The target is the bacterial small ribosomal subunit protein uS9.

Target sequence: MDDRTYATGRRKEAIAKVWIRPGQGEIIVNNKEMGAYFNRKTAEMVVRQPMVLTETLTSVDIKATVLGGGLSGQAGALRLGISKALMFSNPDFRAPLKKAGFLTRDSRKVERKKYGRPGARKRFQFSKR

Starting antibody Fv, with heavy (HC) and light (LC) chains each numbered sequentially: VH: EVQLVQSGAEVKKPGASVKVSCKASGYTDDEDISHWVRQAPGQGLEWIGGIVPGFDVRYYRRKFQGRVTMTADTSTSTVYMELSSLRSEDTAVYYCARDDYERLGGSEAIAYWGQGTLVTVSS VL: DVQVTQSPSSLSASVGDRVTITCRSSQSLLSKLGKNYLSWYLHKPGKAPQLLIYDASTRASGVPDRFSGSGSGTDFTLTISSLQPEDFATYYCLQYLYLPPTFGQGTKVEIK

A model of the two together, with the target as the first chain:
């Protein structure tokens, strides 16, 4: 599929490889329909969260392979991979996906990557007054 | 200030591959998008694809799918573009480029560009 | 792919002239959040492209006040209020809302 956005997600020992493209809402995991693969409502809800938040449940197709860990870890890995791909595919999705905490860098993102910005200095990062 | 420094010019024969590097110096964020853009002689700018190293995200324009691979080495702040099965129409100047979401106040626009790498494909 | 068409393809102008370049997109670039995903670049042979305007109308740091961008949705304009000798170059618009990002075909601004 030539027009897919690829991303990976990882949670504990689970790894998800994710391909998304514009589509009709199909979600295939390890060559099975997502519901059939997980057969657990809570896992299915976790996987759908990024698309519910971005209102893309019926407008993207997802193909994924998952391995390692348990089904809960795989669902988390898949959510992370889907969130990364969605953020790249539509820049409007960056802020809501980050605010919802669906991206892995929340706890470690802070200081070391930001000090290259002279003049944007506040006492802290929040506001220039 | 971020500077993007690309590898030097290359001359290749049809059917060969080329790998162009792009090293960032100064402040960098591995969640910013690294882009590759080319310009063939007498033509406009053409977007090839992009990668986000910190998220392991990739997207290649359909025209290049199957012939292009983009990778990153975050320990050296370097991204690479490899284009295989070269043809004469791949002769172009290849640019790496990056956004800088925070410096642009929350914009994904391409902000920094490398100096360009001329790749010549000739028989 | 979203098509972005610039007009004119080239123009001749004198120092001091007001220059306008238009960019028309086949799809609206105004997102649900009210942001227009269009940028403008200046490009000279042998040099890297230079960002002039992003988000349709925001001037990049260090870009002279004579450059301005306007428009929304599908129609956008770059204006150079008083052309200077260093402004003779090729100008490109770029849409970056839809994958793949796509450039306009370019507008060459030449000395009359």
């Amino acid at each position: 599929m030539d027009d897919r956005t690829y991303a990976t997600g990882r949670r504990k020992e689970a790894i998800a490889k994710v391909w998304i493209r514009p589509g009709q809402g199909e979600i295939i995991v390890n060559n099975k329909e997502m519901g059939a693969y997980f057969n657990r409502k809570t896992a299915e809800m976790v996987v759908r969260q990024p698309m519910v938040l971005t209102e893309t449940l019926t407008s993207v197709d997802i193909k994924a392979t998952v391995l390692g860990g348990g089904l809960s870890g795989q669902a988390g890995a898949l959510r992370l991979g889907i969130s990364k791909a969605l953020m790249f595919s539509n820049p409007d999705f960056r802020a809501p996906l980050k605010k919802a905490g669906f991206l892995t860098r929340d706890s470690r993102k802070v200081e070391r990557k930001k000090y290259g910005r002279p003049g944007a200095r506040k006492r802290f990062q929040f506001s220039k007054r | 200030e971020v500077q993007l420094v690309q590898s030097g010019a290359e001359v290749k024969k049809p059917g060969a591959s080329v790998k162009v590097s792009c090293k960032a110096s100064g402040y960098t964020d591995d969640e910013d998008i690294s882009h590759w853009v080319r310009q063939a002689p007498g033509q406009g700018l053409e977007w090839i694809g992009g990668i986000v190293p910190g998220f392991d995200v990739r997207y290649y324009r359909r025209k290049f799918q199957g012939r292009v691979t983009m990778t990153a080495d975050t320990s050296t702040s370097t991204v690479y573009m490899e284009l295989s099965s070269l043809r004469s129409e791949d002769t172009a100047v290849y640019y790496c480029a990056r956004d800088d979401y925070e410096r642009l106040g929350g914009s994904e626009a391409i902000a920094y560009w490398g100096q360009g790498t001329l790749v010549t494909v000739s028989s | 792919d979203v098509q972005v068409t610039q007009s004119p393809s080239s123009l001749s102008a004198s120092v001091g002239d007001r220059v306008t370049i238009t960019c028309r997109s086949s799809q609206s670039l105004l997102s649900k959040l009210g942001k227009n995903y269009l940028s403008w670049y200046l490009h000279k042979p042998g040099k890297a492209p230079q960002l002039l305007i992003y988000d349709a109308s925001t001037r990049a740091s260090g870009v002279p006040d004579r450059f301005s961008g306007s428009g929304s949705g599908t129609d956008f304009t770059l204006t150079i209020s008083s052309l200077q000798p260093e402004d003779f170059a090729t100008y490109y618009c770029l849409q970056y809302l839809y994958l793949p990002p796509t450039f306009g075909q370019g507008t060459k601004v030449e000395i009359k």

Every structure and binding outcome here is a computed prediction, and nothing has been measured.

With LC Y37F in place, predicted binding falls sharply from that of the starting design, which remains the current lead. This CDR-L1 tyrosine rests against target P91 and D92 and hydrogen-bonds to D92. Phenylalanine keeps the ring but lacks the hydroxyl, and the variant has no reliable pose, which suggests that the hydrogen bond matters.

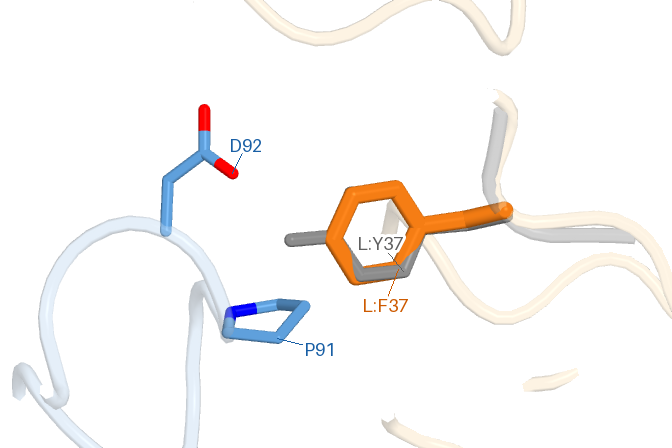
LC Y37F is overlaid on the earlier pose, with the old side chain gray, the new one orange and target P91 and D92 blue. Here and below, any dashes link polar atoms that lie close in one sampled model; the discussion ignores those that don't recur across predictions.

The binder bearing HC E31Y is predicted to fall far short of the current lead. The CDR-H1 glutamate forms salt bridges with target K98 and R105. A bulky, neutral tyrosine cannot pair with those charges in the same way, perhaps explaining why no convincing complex emerges.

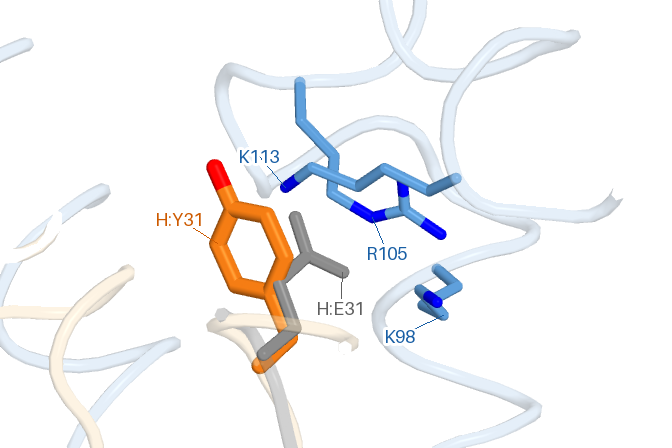
HC E31Y is overlaid near target K98, R105 and K113.

The HC I33L variant is expected to associate much less readily than the current lead. In CDR-H1, isoleucine lies against target F88, whereas leucine leaves the binding mode uncertain. Both are hydrophobic and of equal size, so the position of the branch probably matters.

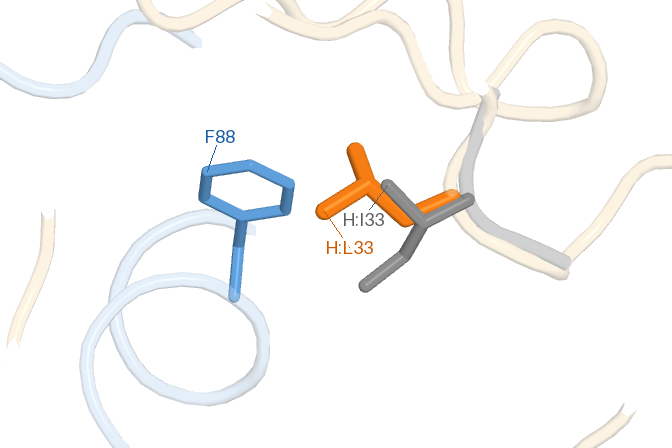
HC I33L is overlaid beside target F88.

With HC G50N in place, modelled binding drops steeply. This CDR-H2 glycine only grazes target F88, and the asparagine design cannot be placed with confidence. An added polar side chain may crowd the space around the ring.

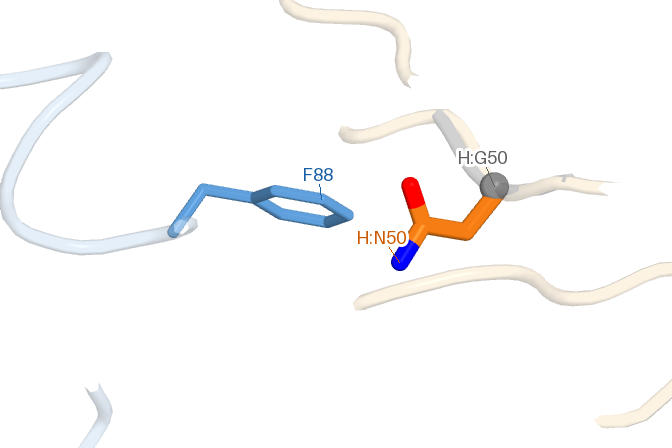
HC G50N is overlaid next to target F88.

The design bearing HC Y27Q/V57Y is predicted to underperform the current lead by a wide margin. HC Y27 in CDR-H1 has no lasting target contact, while HC V57 in CDR-H2 sits against target K84 and F88. The pair yields no dependable pose. Crowding by the larger tyrosine is plausible, but the two changes cannot be separated.

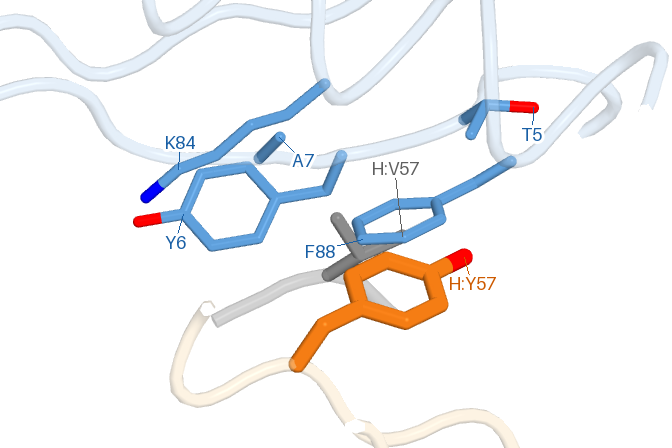
HC V57Y is shown with target T5, Y6, A7, K84 and F88.

The LC Y37W variant is computed to associate far less readily than the current lead. Tyrosine's contacts with target P91 and D92 give way to an unresolved binding mode. Tryptophan, like phenylalanine, is aromatic without a hydroxyl, so a ring alone seems insufficient here.

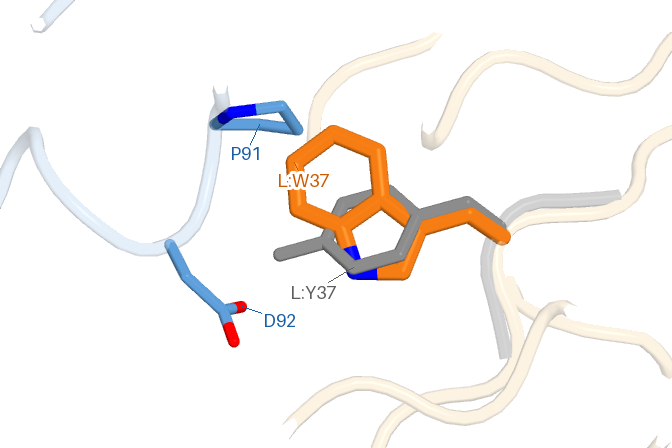
LC Y37W is overlaid beside target P91 and D92.

With HC I33M in place, predicted binding falls heavily. The isoleucine contact with target F88 has no trustworthy counterpart in the new model. Flexible methionine shares leucine's fate, suggesting that the site favors isoleucine's compact, beta-branched shape.

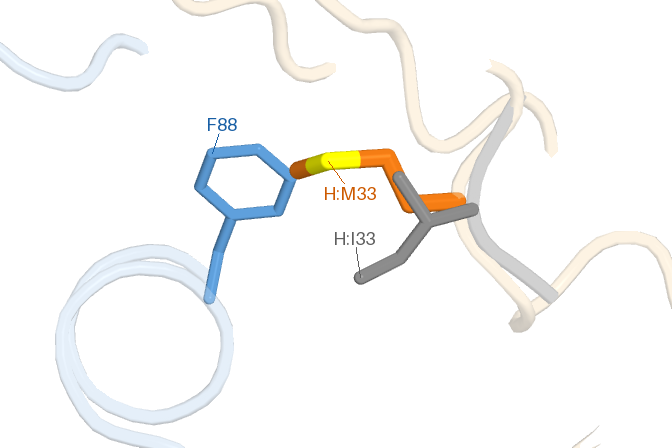
HC I33M is overlaid near target F88.

The binder bearing HC G50R is expected to underperform the current lead. Where glycine hardly reaches target F88, arginine leans on it and hydrogen-bonds to its backbone. The pose shifts, bringing HC Y27 against target Y115, HC V57 against target A7, and HC D29 into a salt bridge with target K114. However, HC D56 loses its hydrogen bond to target T8, HC R58 its backbone pairing with target Y6, and HC Y59 its contact with target D3. That grip on the N-terminal segment appears to be worth more than the gains.

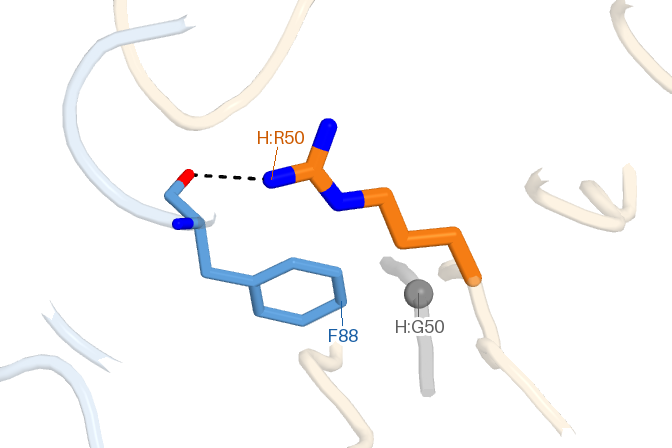
HC G50R is shown beside target F88.

The HC F55L variant is predicted to associate more readily than the current lead and replaces it. The CDR-H2 phenylalanine touches target K84, M87 and R105. In a shifted pose, leucine keeps the first two contacts and adds a hydrogen bond from its backbone to K84. The smaller hydrophobic side chain may let the loop settle better against this helix.

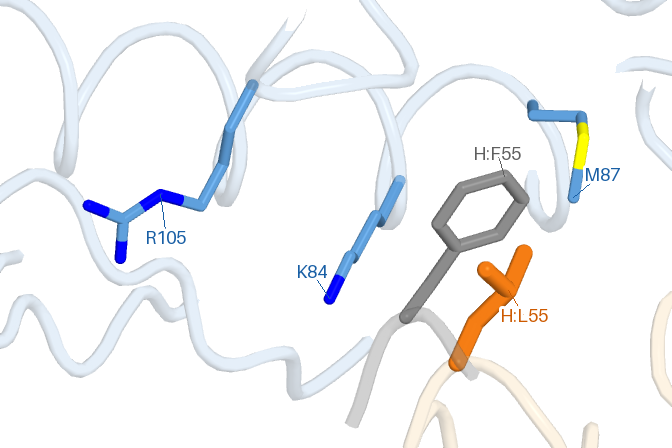
HC F55L is shown with target K84, M87 and R105.

With HC D29F/V57A in place, computed binding falls below the current lead. In CDR-H1, aspartate touches target K114, but phenylalanine finds no steady partner. The pose moves, and alanine meets target A7 in place of valine's K84 and F88. Reduced hydrophobic cover on the helix could be the cost, although neither change is isolated.

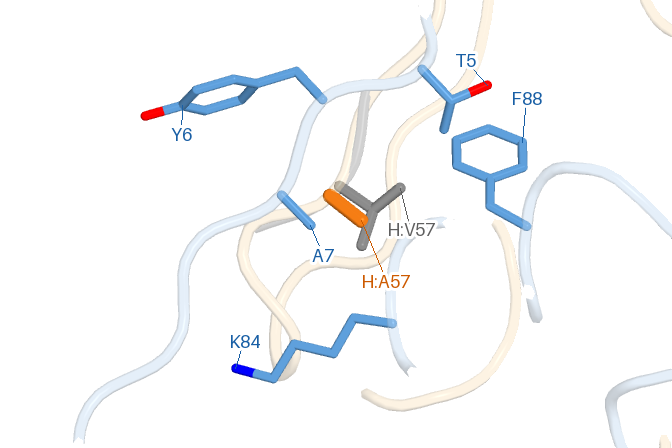
HC V57A is shown among target T5, Y6, A7, K84 and F88.

The design bearing HC D29I/LC L99E is predicted to trail the current lead badly. Beforehand, HC D29 touches target K114, and LC L99 in CDR-L3 covers target F88 and S89. Afterward there is no credible pose. A carboxylate is a poor partner for the F88 ring, though the heavy-chain change may also contribute.

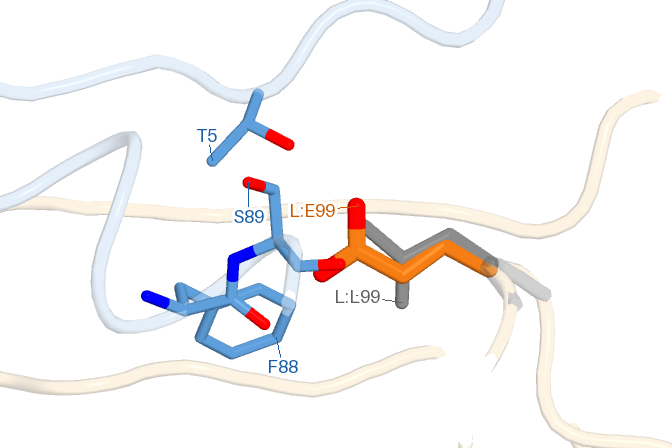
LC L99E is overlaid near target T5, F88 and S89.

The HC D29F/A111V variant is expected to associate more readily than the current lead, and both changes are carried forward. HC position 29 again gives up target K114, while HC position 111 in CDR-H3 has no persistent target contact as either alanine or valine. The contacts do not explain the gain, and neither change can take sole credit. Since HC D29F is tolerated here, HC V57A becomes the likelier liability in the earlier pair.

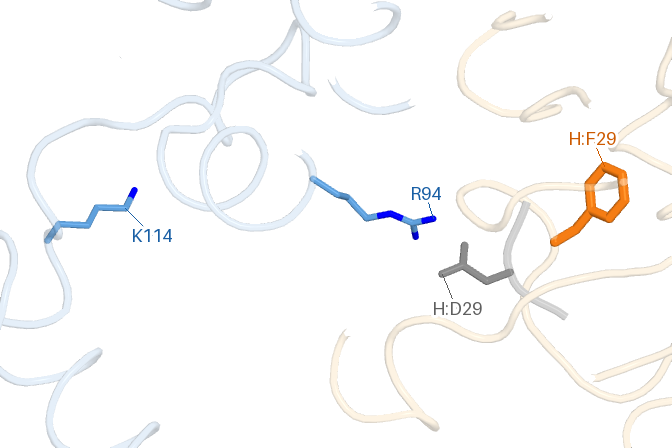
HC D29F is shown with target R94 and K114.

With HC D99N in place, predicted binding rises greatly, making this design the current lead. The CDR-H3 aspartate forms a salt bridge with target R94, which asparagine only brushes. As the pose shifts, HC V57 loses a contact with target A7, and LC L33 loses its backbone hydrogen bond to target D92. These losses do not account for the improvement. One possibility is that the aspartate costs more to strip of water than its salt bridge repays.

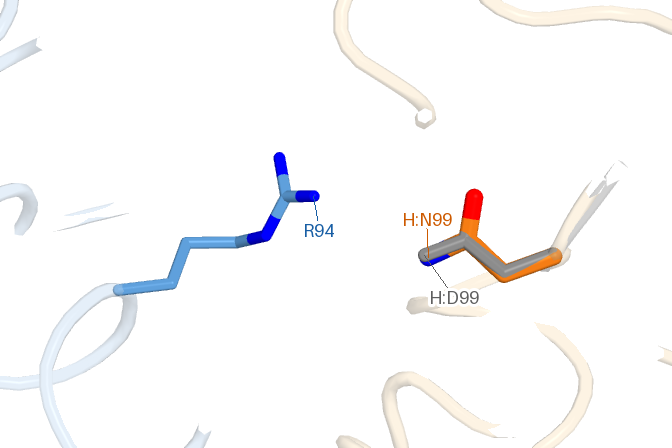
HC D99N is shown beside target R94, with the old binder laid onto the new pose.

The binder bearing HC E108D/LC K32R is modelled to perform far below the current lead. In CDR-H3, either acid contacts target P91 and pairs with target R94. In CDR-L1, either base pairs with target E55. The pose shifts, adding an HC V57 contact with target A7 and an LC Y37 hydrogen bond to the target D92 backbone. The contacts leave the decline unexplained, though altered reach at either position might strain the fit.

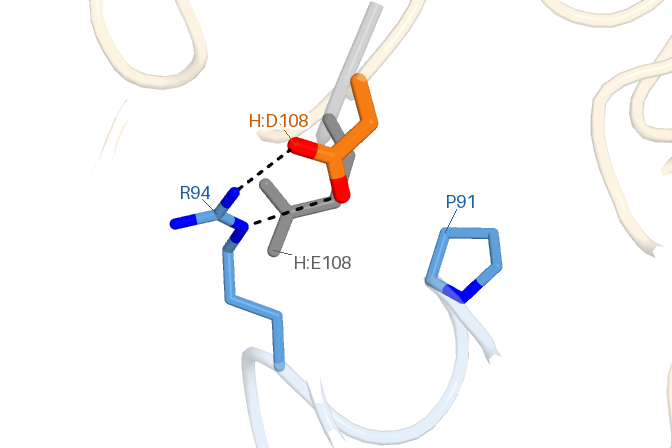
HC E108D is shown with target P91 and R94.

The HC F29S variant is predicted to associate about as readily as the current lead, so phenylalanine stays. The ring only skims target Y115, and serine makes no stable contact in a shifted pose. The earlier gain therefore seems unlikely to depend on an aromatic residue here.

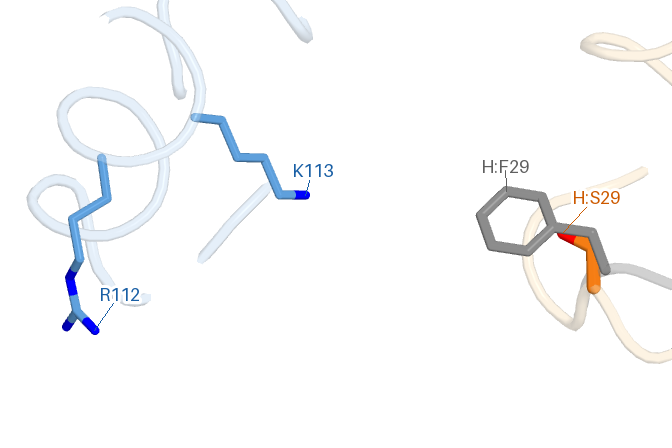
HC F29S is shown with target R112 and K113.

With LC S31M in place, expected binding falls, and the change is dropped. The CDR-L1 serine hydrogen-bonds to target D92, whereas methionine merely rests against it. The pose moves and LC L33 loses its own contact with that aspartate. A small hydroxyl probably suits the carboxylate better than a long nonpolar chain does.

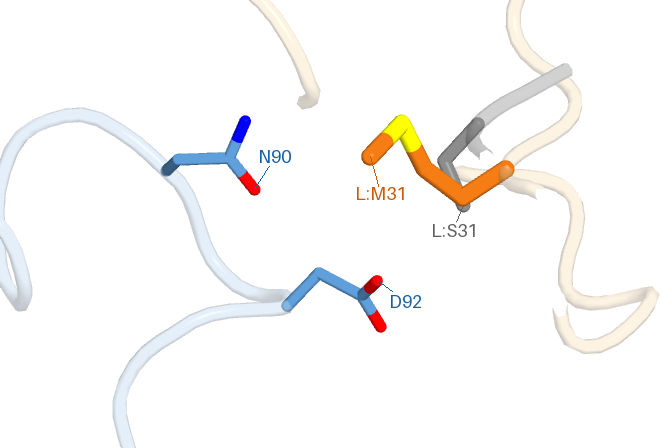
LC S31M is shown near target N90 and D92.

The design bearing HC Y112F is predicted to perform much like the current lead, which is retained. Neither residue at this CDR-H3 position engages the target consistently, so the hydroxyl appears dispensable.

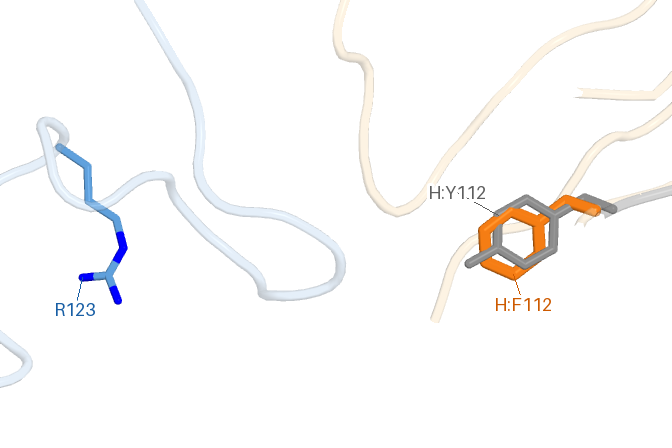
HC Y112F is shown with target R123.

The best design overall carries HC D29F/F55L/D99N/A111V with an unchanged LC. It has a confidently modelled interface and is predicted to bind far better than the start.

Final sequence: VH: EVQLVQSGAEVKKPGASVKVSCKASGYTFDEDISHWVRQAPGQGLEWIGGIVPGLDVRYYRRKFQGRVTMTADTSTSTVYMELSSLRSEDTAVYYCARNDYERLGGSEAIVYWGQGTLVTVSS VL: DVQVTQSPSSLSASVGDRVTITCRSSQSLLSKLGKNYLSWYLHKPGKAPQLLIYDASTRASGVPDRFSGSGSGTDFTLTISSLQPEDFATYYCLQYLYLPPTFGQGTKVEIK

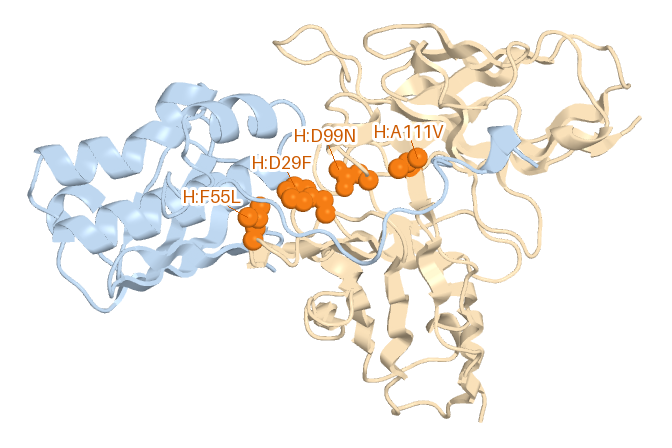
The final complex shows the target in pale blue, the binder in pale orange and the changed side chains as orange spheres.

The predictions favor a closely fitted hydrophobic surface around target F88, built from HC I33, V52, V57 and Y59 and LC L99. They prefer isoleucine at HC 33, glycine at HC 50, and leucine over phenylalanine at HC 55, against target K84 and M87. Resizing HC V57 or charging LC L99 looks unfavorable, though that evidence comes only from paired changes. Along the target's N-terminal strand, they favor keeping the hydrogen bonds from HC D56 to T8 and from the HC R58 backbone to Y6.

At target D92, the models favor the hydroxyls of LC S31 and Y37 over more hydrophobic replacements. They also favor keeping HC E108 opposite target R94 and LC K32 opposite target E55, since even conservative changes fare poorly when made together. Glutamate is preferred to tyrosine at HC 31, although its starting salt bridges give way to a backbone hydrogen bond with target R94 in the final complex. At HC 99, neutral asparagine is favored despite the lost salt bridge, so extra contacts or charge pairs should not be assumed to improve predicted binding.